# Fitting a minibinder to uridine kinase

A lone tryptophan marks this site on uridine kinase, amid hydrophobic side chains and many charged ones. Every statement about binding here, like every structure, comes from computation rather than experiment.

Target sequence: MTKNNAQHIPEKPKSPDSCRPDFSPLFRQIDALLAAKAQVLVAIDGNSGAGKTALAEHLTQVYDCNVFHMDDFFLPPELKSMDRLNEPGGNVDYHRFKEEVIMGLLRHRPFQYRVYDCRRQAFTHEVAVTPKPLNIIEGVYSLQPTLIDHYDLKVFLSVGAAEQSRRILERNGPALHRRFLNEWIPLENRYFQELAIAGKCDLVFST

Starting minibinder: GELSRAEADEVRRELADEFGEETADELYDYAKDLLAKQGKPDLSYQQIAEYLRLMKRHSPFDPFAERRR

Here is the predicted structure of the unmutated complex.
Amino acid sequence: MTKNNAQHIPEKPKSPDSCRPDFSPLFRQIDALLAAKAQVLVAIDGNSGAGKTALAEHLTQVYDCNVFHMDDFFLPPELKSMDRLNEPGGNVDYHRFKEEVIMGLLRHRPFQYRVYDCRRQAFTHEVAVTPKPLNIIEGVYSLQPTLIDHYDLKVFLSVGAAEQSRRILERNGPALHRRFLNEWIPLENRYFQELAIAGKCDLVFST
Amino acid sequence: GELSRAEADEVRRELADEFGEETADELYDYAKDLLAKQGKPDLSYQQIAEYLRLMKRHSPFDPFAERRR
């Protein structure tokens, strides 16, 4: 063995595609769960702008899976009490998500759930769900305490504040960017902090 | 107790500055009605305004934006 020219070989330049996190641990855990169980529930929580929706979409290209979006489950106005809005994660209708999605999945038969549209302030349609081996729940607040014990795998995607801000500006434009920075991100961060969400996850990825 | 007229006028002006003169009274009335349906019909002007601000913070959109267009 040559002495300490440990042969650390110069790093090759990374291609642009290699700047993404390595999600191989996620795929290995999903594969292991699918080999062991007929029905697998995976939750993807994390910072706004961290890529939760994009990861869920990628998983639909690899696996036969259902995807559920927490953004379809904001509270309707009639349930937005002061106490509920002051609760960490309280603006999410986690009771309805549990009753319509989680309980529906556990029955192992076709079901449907209602989509609440915040812009229209109304339930706009229902989604029909056929049982599938893999079921992805994605969105901020996915790991709210009444839901968390139903998941087989819990994933957190984090992003630094500066990059988060840049991505949200690109994605949503300047008006919504200001709402995110001044209002929604602080509420989300309160949820992550007070409920220790990242510490409850099986996998954490920095994006 | 009852909110004084001067205090009510000040709250009304603050809402107009925050939400626009054309819509502030409509937003206030909406919030008051919603709180009444939640079993809280007797809140003060200030409490109703605080509720309206809290609702706006949590909404991913302004629930009355279409009324301003």

The binder has 69 residues, and all target residues named here are numbered above 70. Initially, binder helix 2 meets target Pro77 and Glu78, helix 3 lies along Met82 and Leu85, and helix 4 reaches Cys118 and the tryptophan, Trp184. Each variant is made from the best design so far, called the parent sequence.

## Helix 3 and its neighbours

What does A24V/H58N/E66Y do across helices 2, 3 and 4? The modelled interaction gets stronger, and this becomes the parent sequence. Asn58 keeps histidine's packing against target Leu85, Asn91 and Leu187, though it loses a hydrogen bond to the Leu85 backbone. Tyr66 grazes Gln121, Val24 makes no lasting contact, and binder Tyr51 now reaches Leu85. The smaller amide may fit better, but its contribution is not isolated.

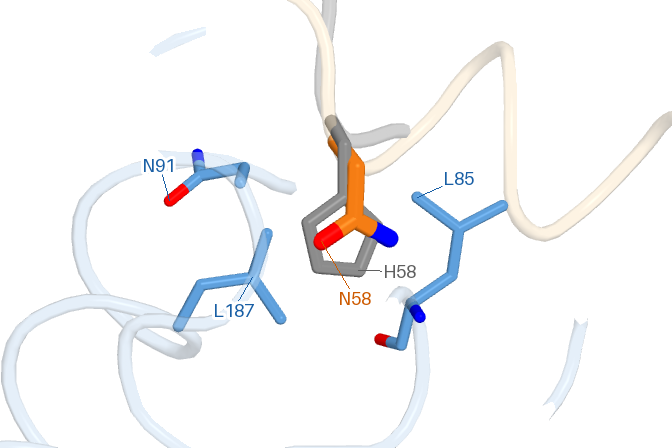
H58N, with the old side chain gray, the new one orange, and target Leu85, Asn91 and Leu187 blue. Each close-up shows one of several predicted models, with close polar atoms joined by dashes; a bond that most other predictions lack is treated as absent in the text.

How does I48L/L54F/N58M/P60G fare? The modelled interaction becomes much weaker, with no reliable pose. In the parent sequence, Leu54 rests on target Met82, Leu85 and Asn86, and Pro60 on Phe74 and Cys118, while Ile48 has no steady partner. Extra bulk in helix 3 or a looser backbone at 60 could be responsible.

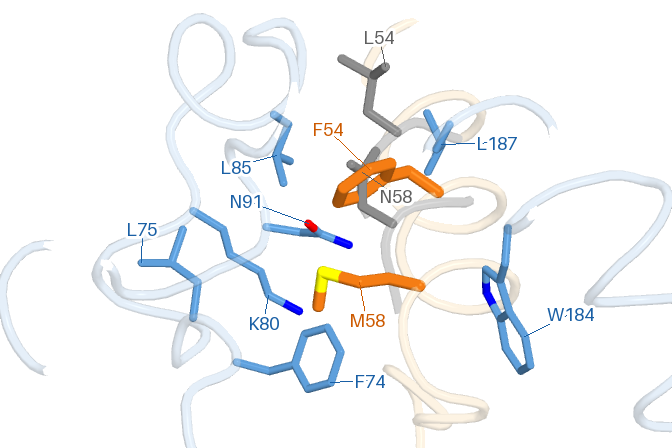
L54F and N58M laid onto the parent's pose, near target Leu85, Asn91, Trp184 and Leu187.

What follows from L34V/F61Y/Y66F, in helices 2 and 4? A weaker modelled interaction results, and the binder's placement is uncertain. Valine may fall short of target Pro77, which Leu34 touches. The other mutations add a hydroxyl beside Cys118 and Arg119 and remove one near Gln121, so the cause stays open.

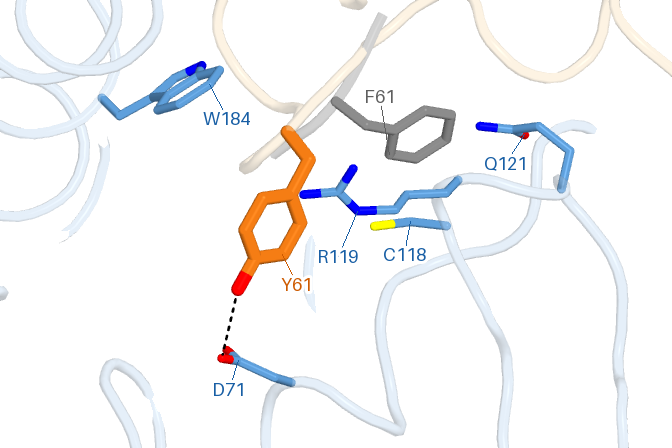
F61Y beside target Cys118, Arg119, Gln121 and Trp184.

How does the binder respond to L35A/Y66E? Its modelled interaction weakens, leaving no dependable pose. Contacts explain little, since Leu35 has no steady partner and Tyr66 only brushes target Gln121. Leu35 might instead support the binder's own fold.

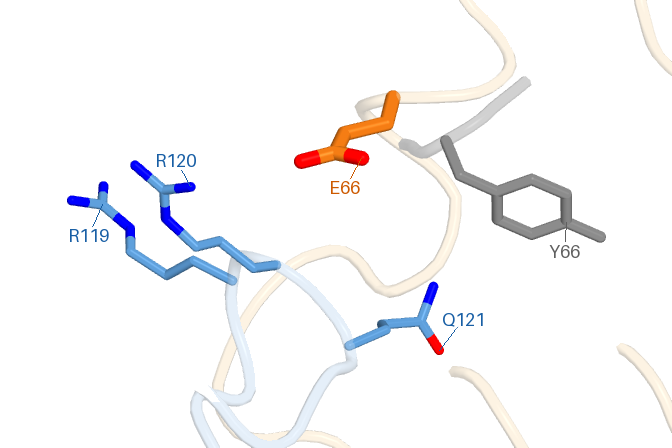
Y66E beside target Arg119, Arg120 and Gln121.

What happens with E50I/L54H/S59Q/P63R, running from helix 3 into helix 4? The modelled interaction is far weaker, and no clear pose emerges. Glu50 and Leu54 both lie against target Met82 in the parent sequence, while the Ser59 backbone bonds to Arg179 and Trp184, and the Pro63 backbone to Gln121. A polar ring may be a poor substitute for leucine, though any of these mutations could contribute.

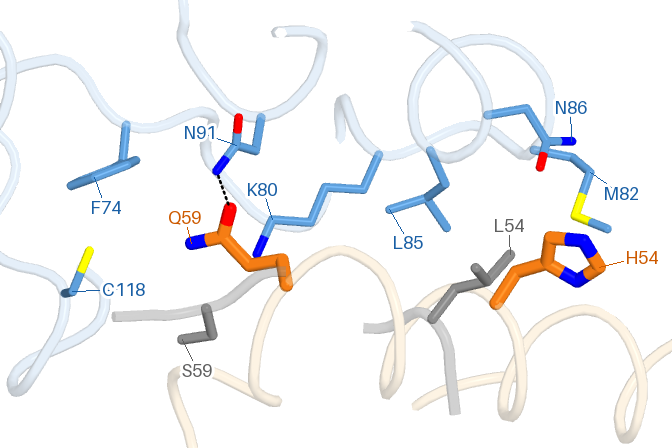
S59Q and L54H among target Lys80, Met82, Leu85, Asn86 and Asn91.

What do the larger side chains of Y30W/L54Y do? They make the modelled interaction much weaker and the pose uncertain. Tyr30, in helix 2, only skims target Pro77 and Gln121, whereas Leu54 sits against Met82, Leu85 and Asn86. Together with the earlier variants, this suggests that rings fit poorly at 54.

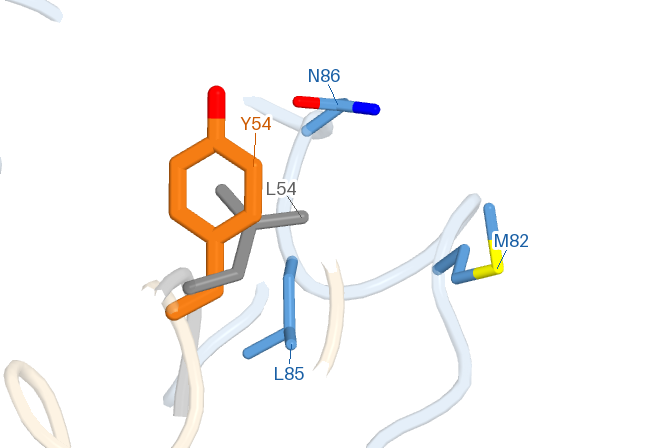
L54Y against target Met82, Leu85 and Asn86.

## The connecting loop and helix 4

Where does E50I/N58T/S59H/Y66L lead? The modelled interaction is essentially unchanged, so the parent sequence stays. Thr58 retains target Leu85 and Leu187, while His59 keeps the backbone bonds to Arg179 and Trp184 and adds contact with Cys118. Leu66 settles on Gln121, but positions 50 and 54 draw back from Met82. Gains and losses may cancel.

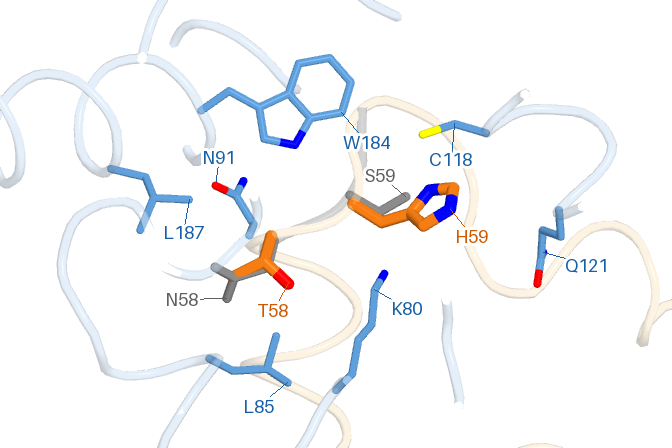
N58T and S59H among target Leu85, Asn91, Cys118, Trp184 and Leu187.

What about Q46E/F61Y/P63L/R67L, mostly in helix 4? The modelled interaction gets much stronger, and all four mutations carry forward. The pose shifts, bringing Tyr61 against target Trp184 as well as Cys118 and Arg119, and helix 2 against Glu78. Binder Lys56 escapes the like charge of Arg179 but loses its salt bridge to Glu183. Glu46, Leu63 and Leu67 make no lasting contact. Because F61Y also appears in an earlier, unsuccessful variant, context probably matters: removing Pro63 may let helix 4 resettle.

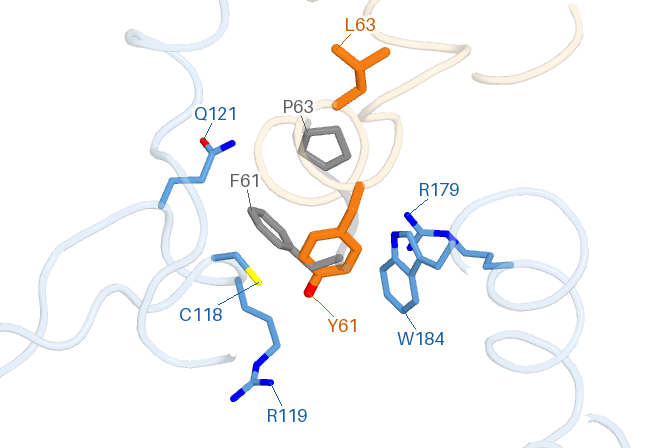
F61Y and P63L near target Cys118, Arg119, Gln121, Arg179 and Trp184.

## Around target Leu85 and Phe74

How does K37A/N58G/Y66I compare? It gives a far weaker modelled interaction in a shifted pose. Ala37 lets go of target Glu78, and Ile66 loses a faint contact with Gln121. Gly58 gives up the hydrogen bonds that Asn58 now makes with Asn91 and the Leu85 backbone. Lacking a side chain, glycine probably leaves this spot underfilled.

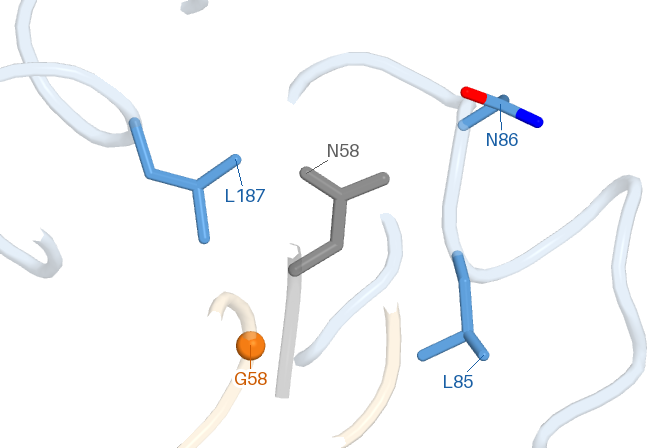
N58G beside target Leu85, Asn86 and Leu187.

What is the effect of L54K/N58H, both in helix 3? The modelled interaction weakens sharply. Yet Lys54 keeps leucine's partners and adds a hydrogen bond to target Asn86, while His58 bonds to Lys80 but leaves Leu187. The binder shifts, and its Lys37 and Gln38 stop packing against Glu78. The new hydrogen bonds apparently do not offset the altered fit.

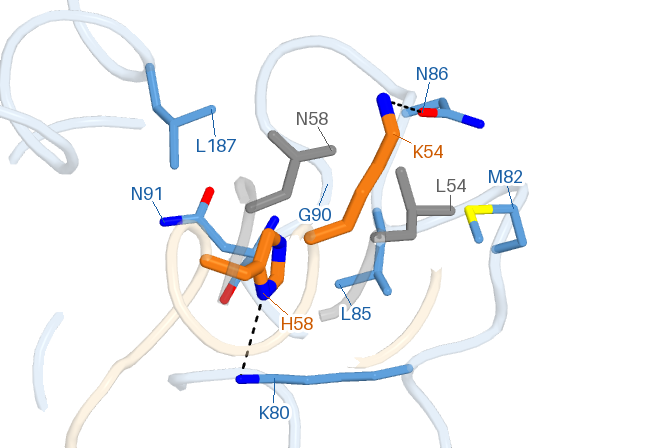
N58H and L54K among target Lys80, Met82, Leu85, Asn86, Asn91 and Leu187.

What comes of L34V/Y51K/L54W/Y61D? The modelled interaction is much weaker, without a trustworthy pose. All four positions provide packing in the parent sequence: Leu34 on target Pro77 and Glu78, Tyr51 and Leu54 on Met82 and Leu85, and Tyr61 on Cys118, Arg119 and Trp184. Burying charges is probably costly, and tryptophan may crowd position 54.

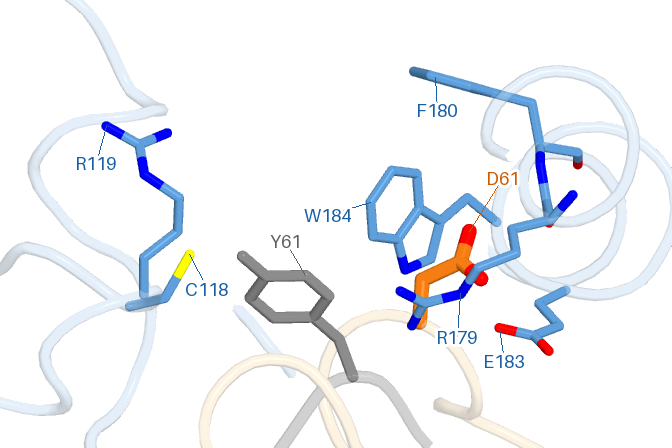
Y61D laid onto the parent's pose, near target Cys118, Arg119, Glu183 and Trp184.

And S4T/Y61I, near the N terminus and in helix 4? Here the modelled interaction strengthens, giving a new parent sequence. Ile61 trades tyrosine's partners for target Phe74, a natural match for a branched hydrocarbon, and binder Tyr51 gains Ser81. Position 4 has no steady contact before or after, making Y61I the likelier cause, though it is not tested alone.

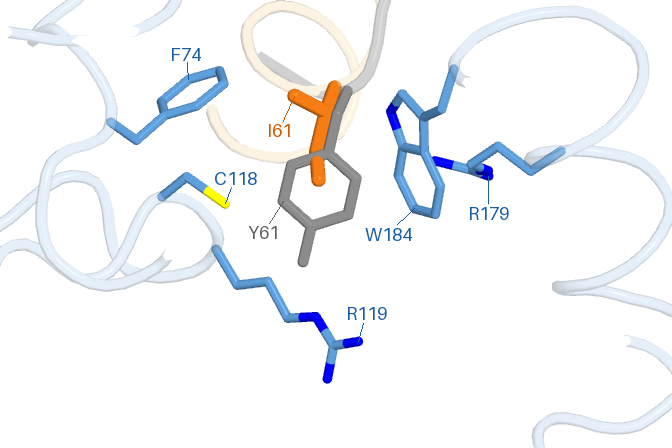
Y61I with target Phe74, Cys118, Arg119 and Trp184.

## From position 58 to the C terminus

What if N58H/Y66E restores two starting residues? The modelled interaction gets far weaker. Local contacts do not explain this, since His58 keeps asparagine's partners and Glu66 rests on target Gln121. The pose does shift, separating binder Lys37 from Glu78 and Tyr51 from Ser81, perhaps to accommodate the larger ring.

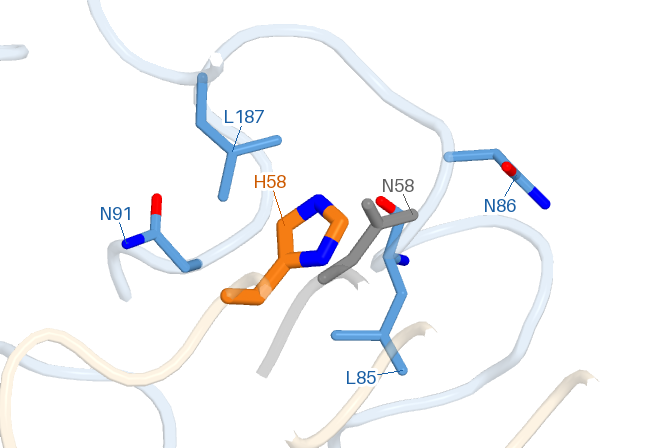
N58H beside target Leu85, Asn86, Asn91 and Leu187.

How does E50A/Y51V/N58I/P60S turn out? A much weaker modelled interaction follows, with no settled placement. Valine and isoleucine cannot reproduce the side-chain hydrogen bonds from Tyr51 and Asn58 to the target backbone at Lys80 and Leu85, a plausible cause. Pro60's packing on Glu183 is also at stake, whereas Glu50 hardly meets Met82.

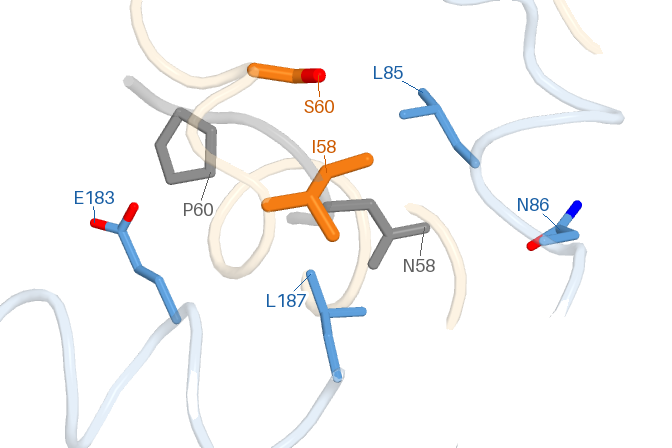
N58I and P60S near target Leu85, Asn86, Glu183 and Leu187.

What do the aromatic rings of Q47F/E50W/P60H/R69Y bring? The modelled interaction weakens greatly, and the pose is unresolved. In the parent sequence, Gln47 and Glu50 only graze target Met82, as Arg69 does Arg120 and Gln121. These margins may not accommodate bulk, or losing proline beside Glu183 may disturb the start of helix 4.

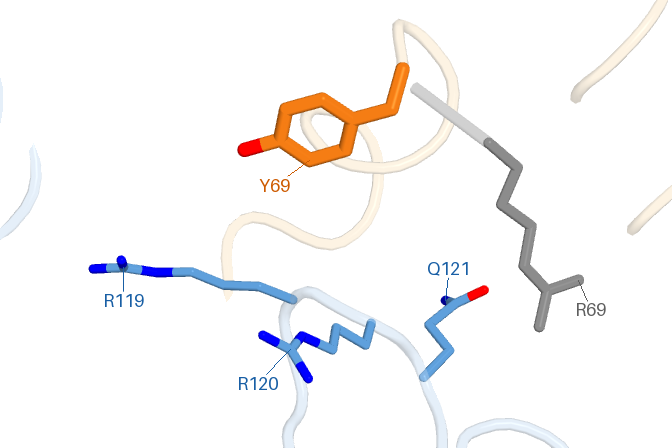
R69Y laid onto the parent's pose, beside target Arg119, Arg120 and Gln121.

What results from V11L/N58M/P60G/R69Q? The modelled interaction becomes far weaker. Met58 still touches target Leu85 and Leu187 but lacks asparagine's hydrogen bonds, and Gly60 leaves Glu183. The pose shifts, taking binder Leu34 and Lys37 off Glu78. Leu11, in helix 1, has no steady contact and Gln69 merely brushes Arg119, so positions 58 and 60 are the likelier causes.

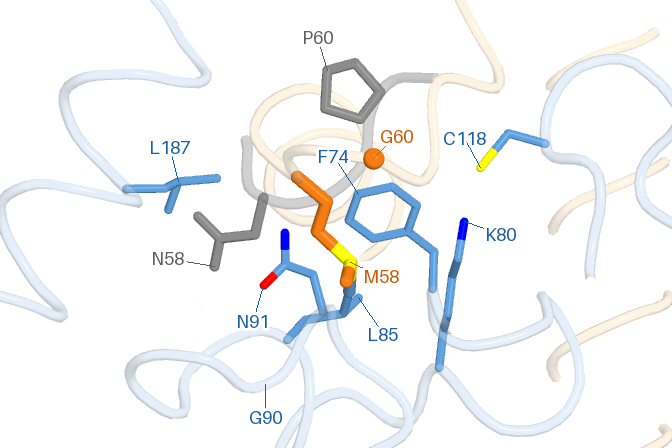
N58M and P60G among target Phe74, Leu85, Asn91, Cys118 and Leu187.

## The whole interface

The best design is the S4T/Y61I variant, whose modelled interaction is much stronger than the starting binder's. Relative to the start, it carries S4T/A24V/Q46E/H58N/F61I/P63L/E66Y/R67L.

Final sequence: GELTRAEADEVRRELADEFGEETVDELYDYAKDLLAKQGKPDLSYEQIAEYLRLMKRNSPIDLFAYLRR

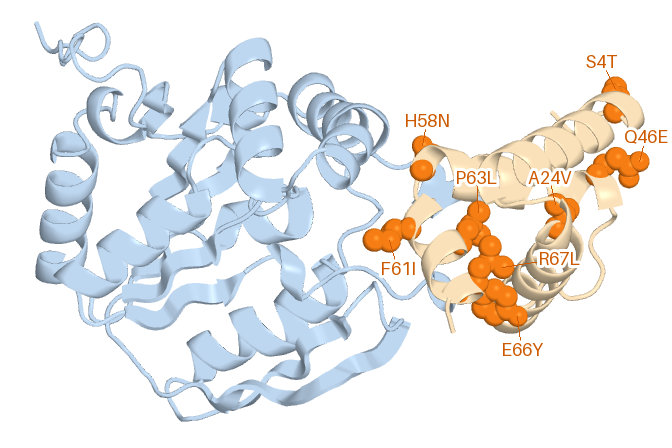
The final complex, with the target pale blue, the binder pale orange and side chains that differ from the start as orange spheres.

The predictions favor a binder centred on target Leu85. Tyr51 supplies a ring and a hydrogen bond to the Lys80 backbone, Leu54 provides aliphatic packing, and compact, polar Asn58 bonds to Leu85 and Asn91. Threonine at 58 is tolerated in one combination. On one flank, binder Leu34, Lys37 and Gln38 hold the stretch around Glu78. On the other, rigid Pro60 meets Glu183 and hydrophobic Ile61 meets Phe74, while Ser59 and Asp62 give target Lys80 polar partners.

The predictions disfavor variants with rings or lysine at 54, glycine, histidine or larger hydrophobic residues at 58, charges at 51 and 61, or a replacement for Pro60. Because every variant combines mutations, these preferences are inferred from patterns rather than established one residue at a time.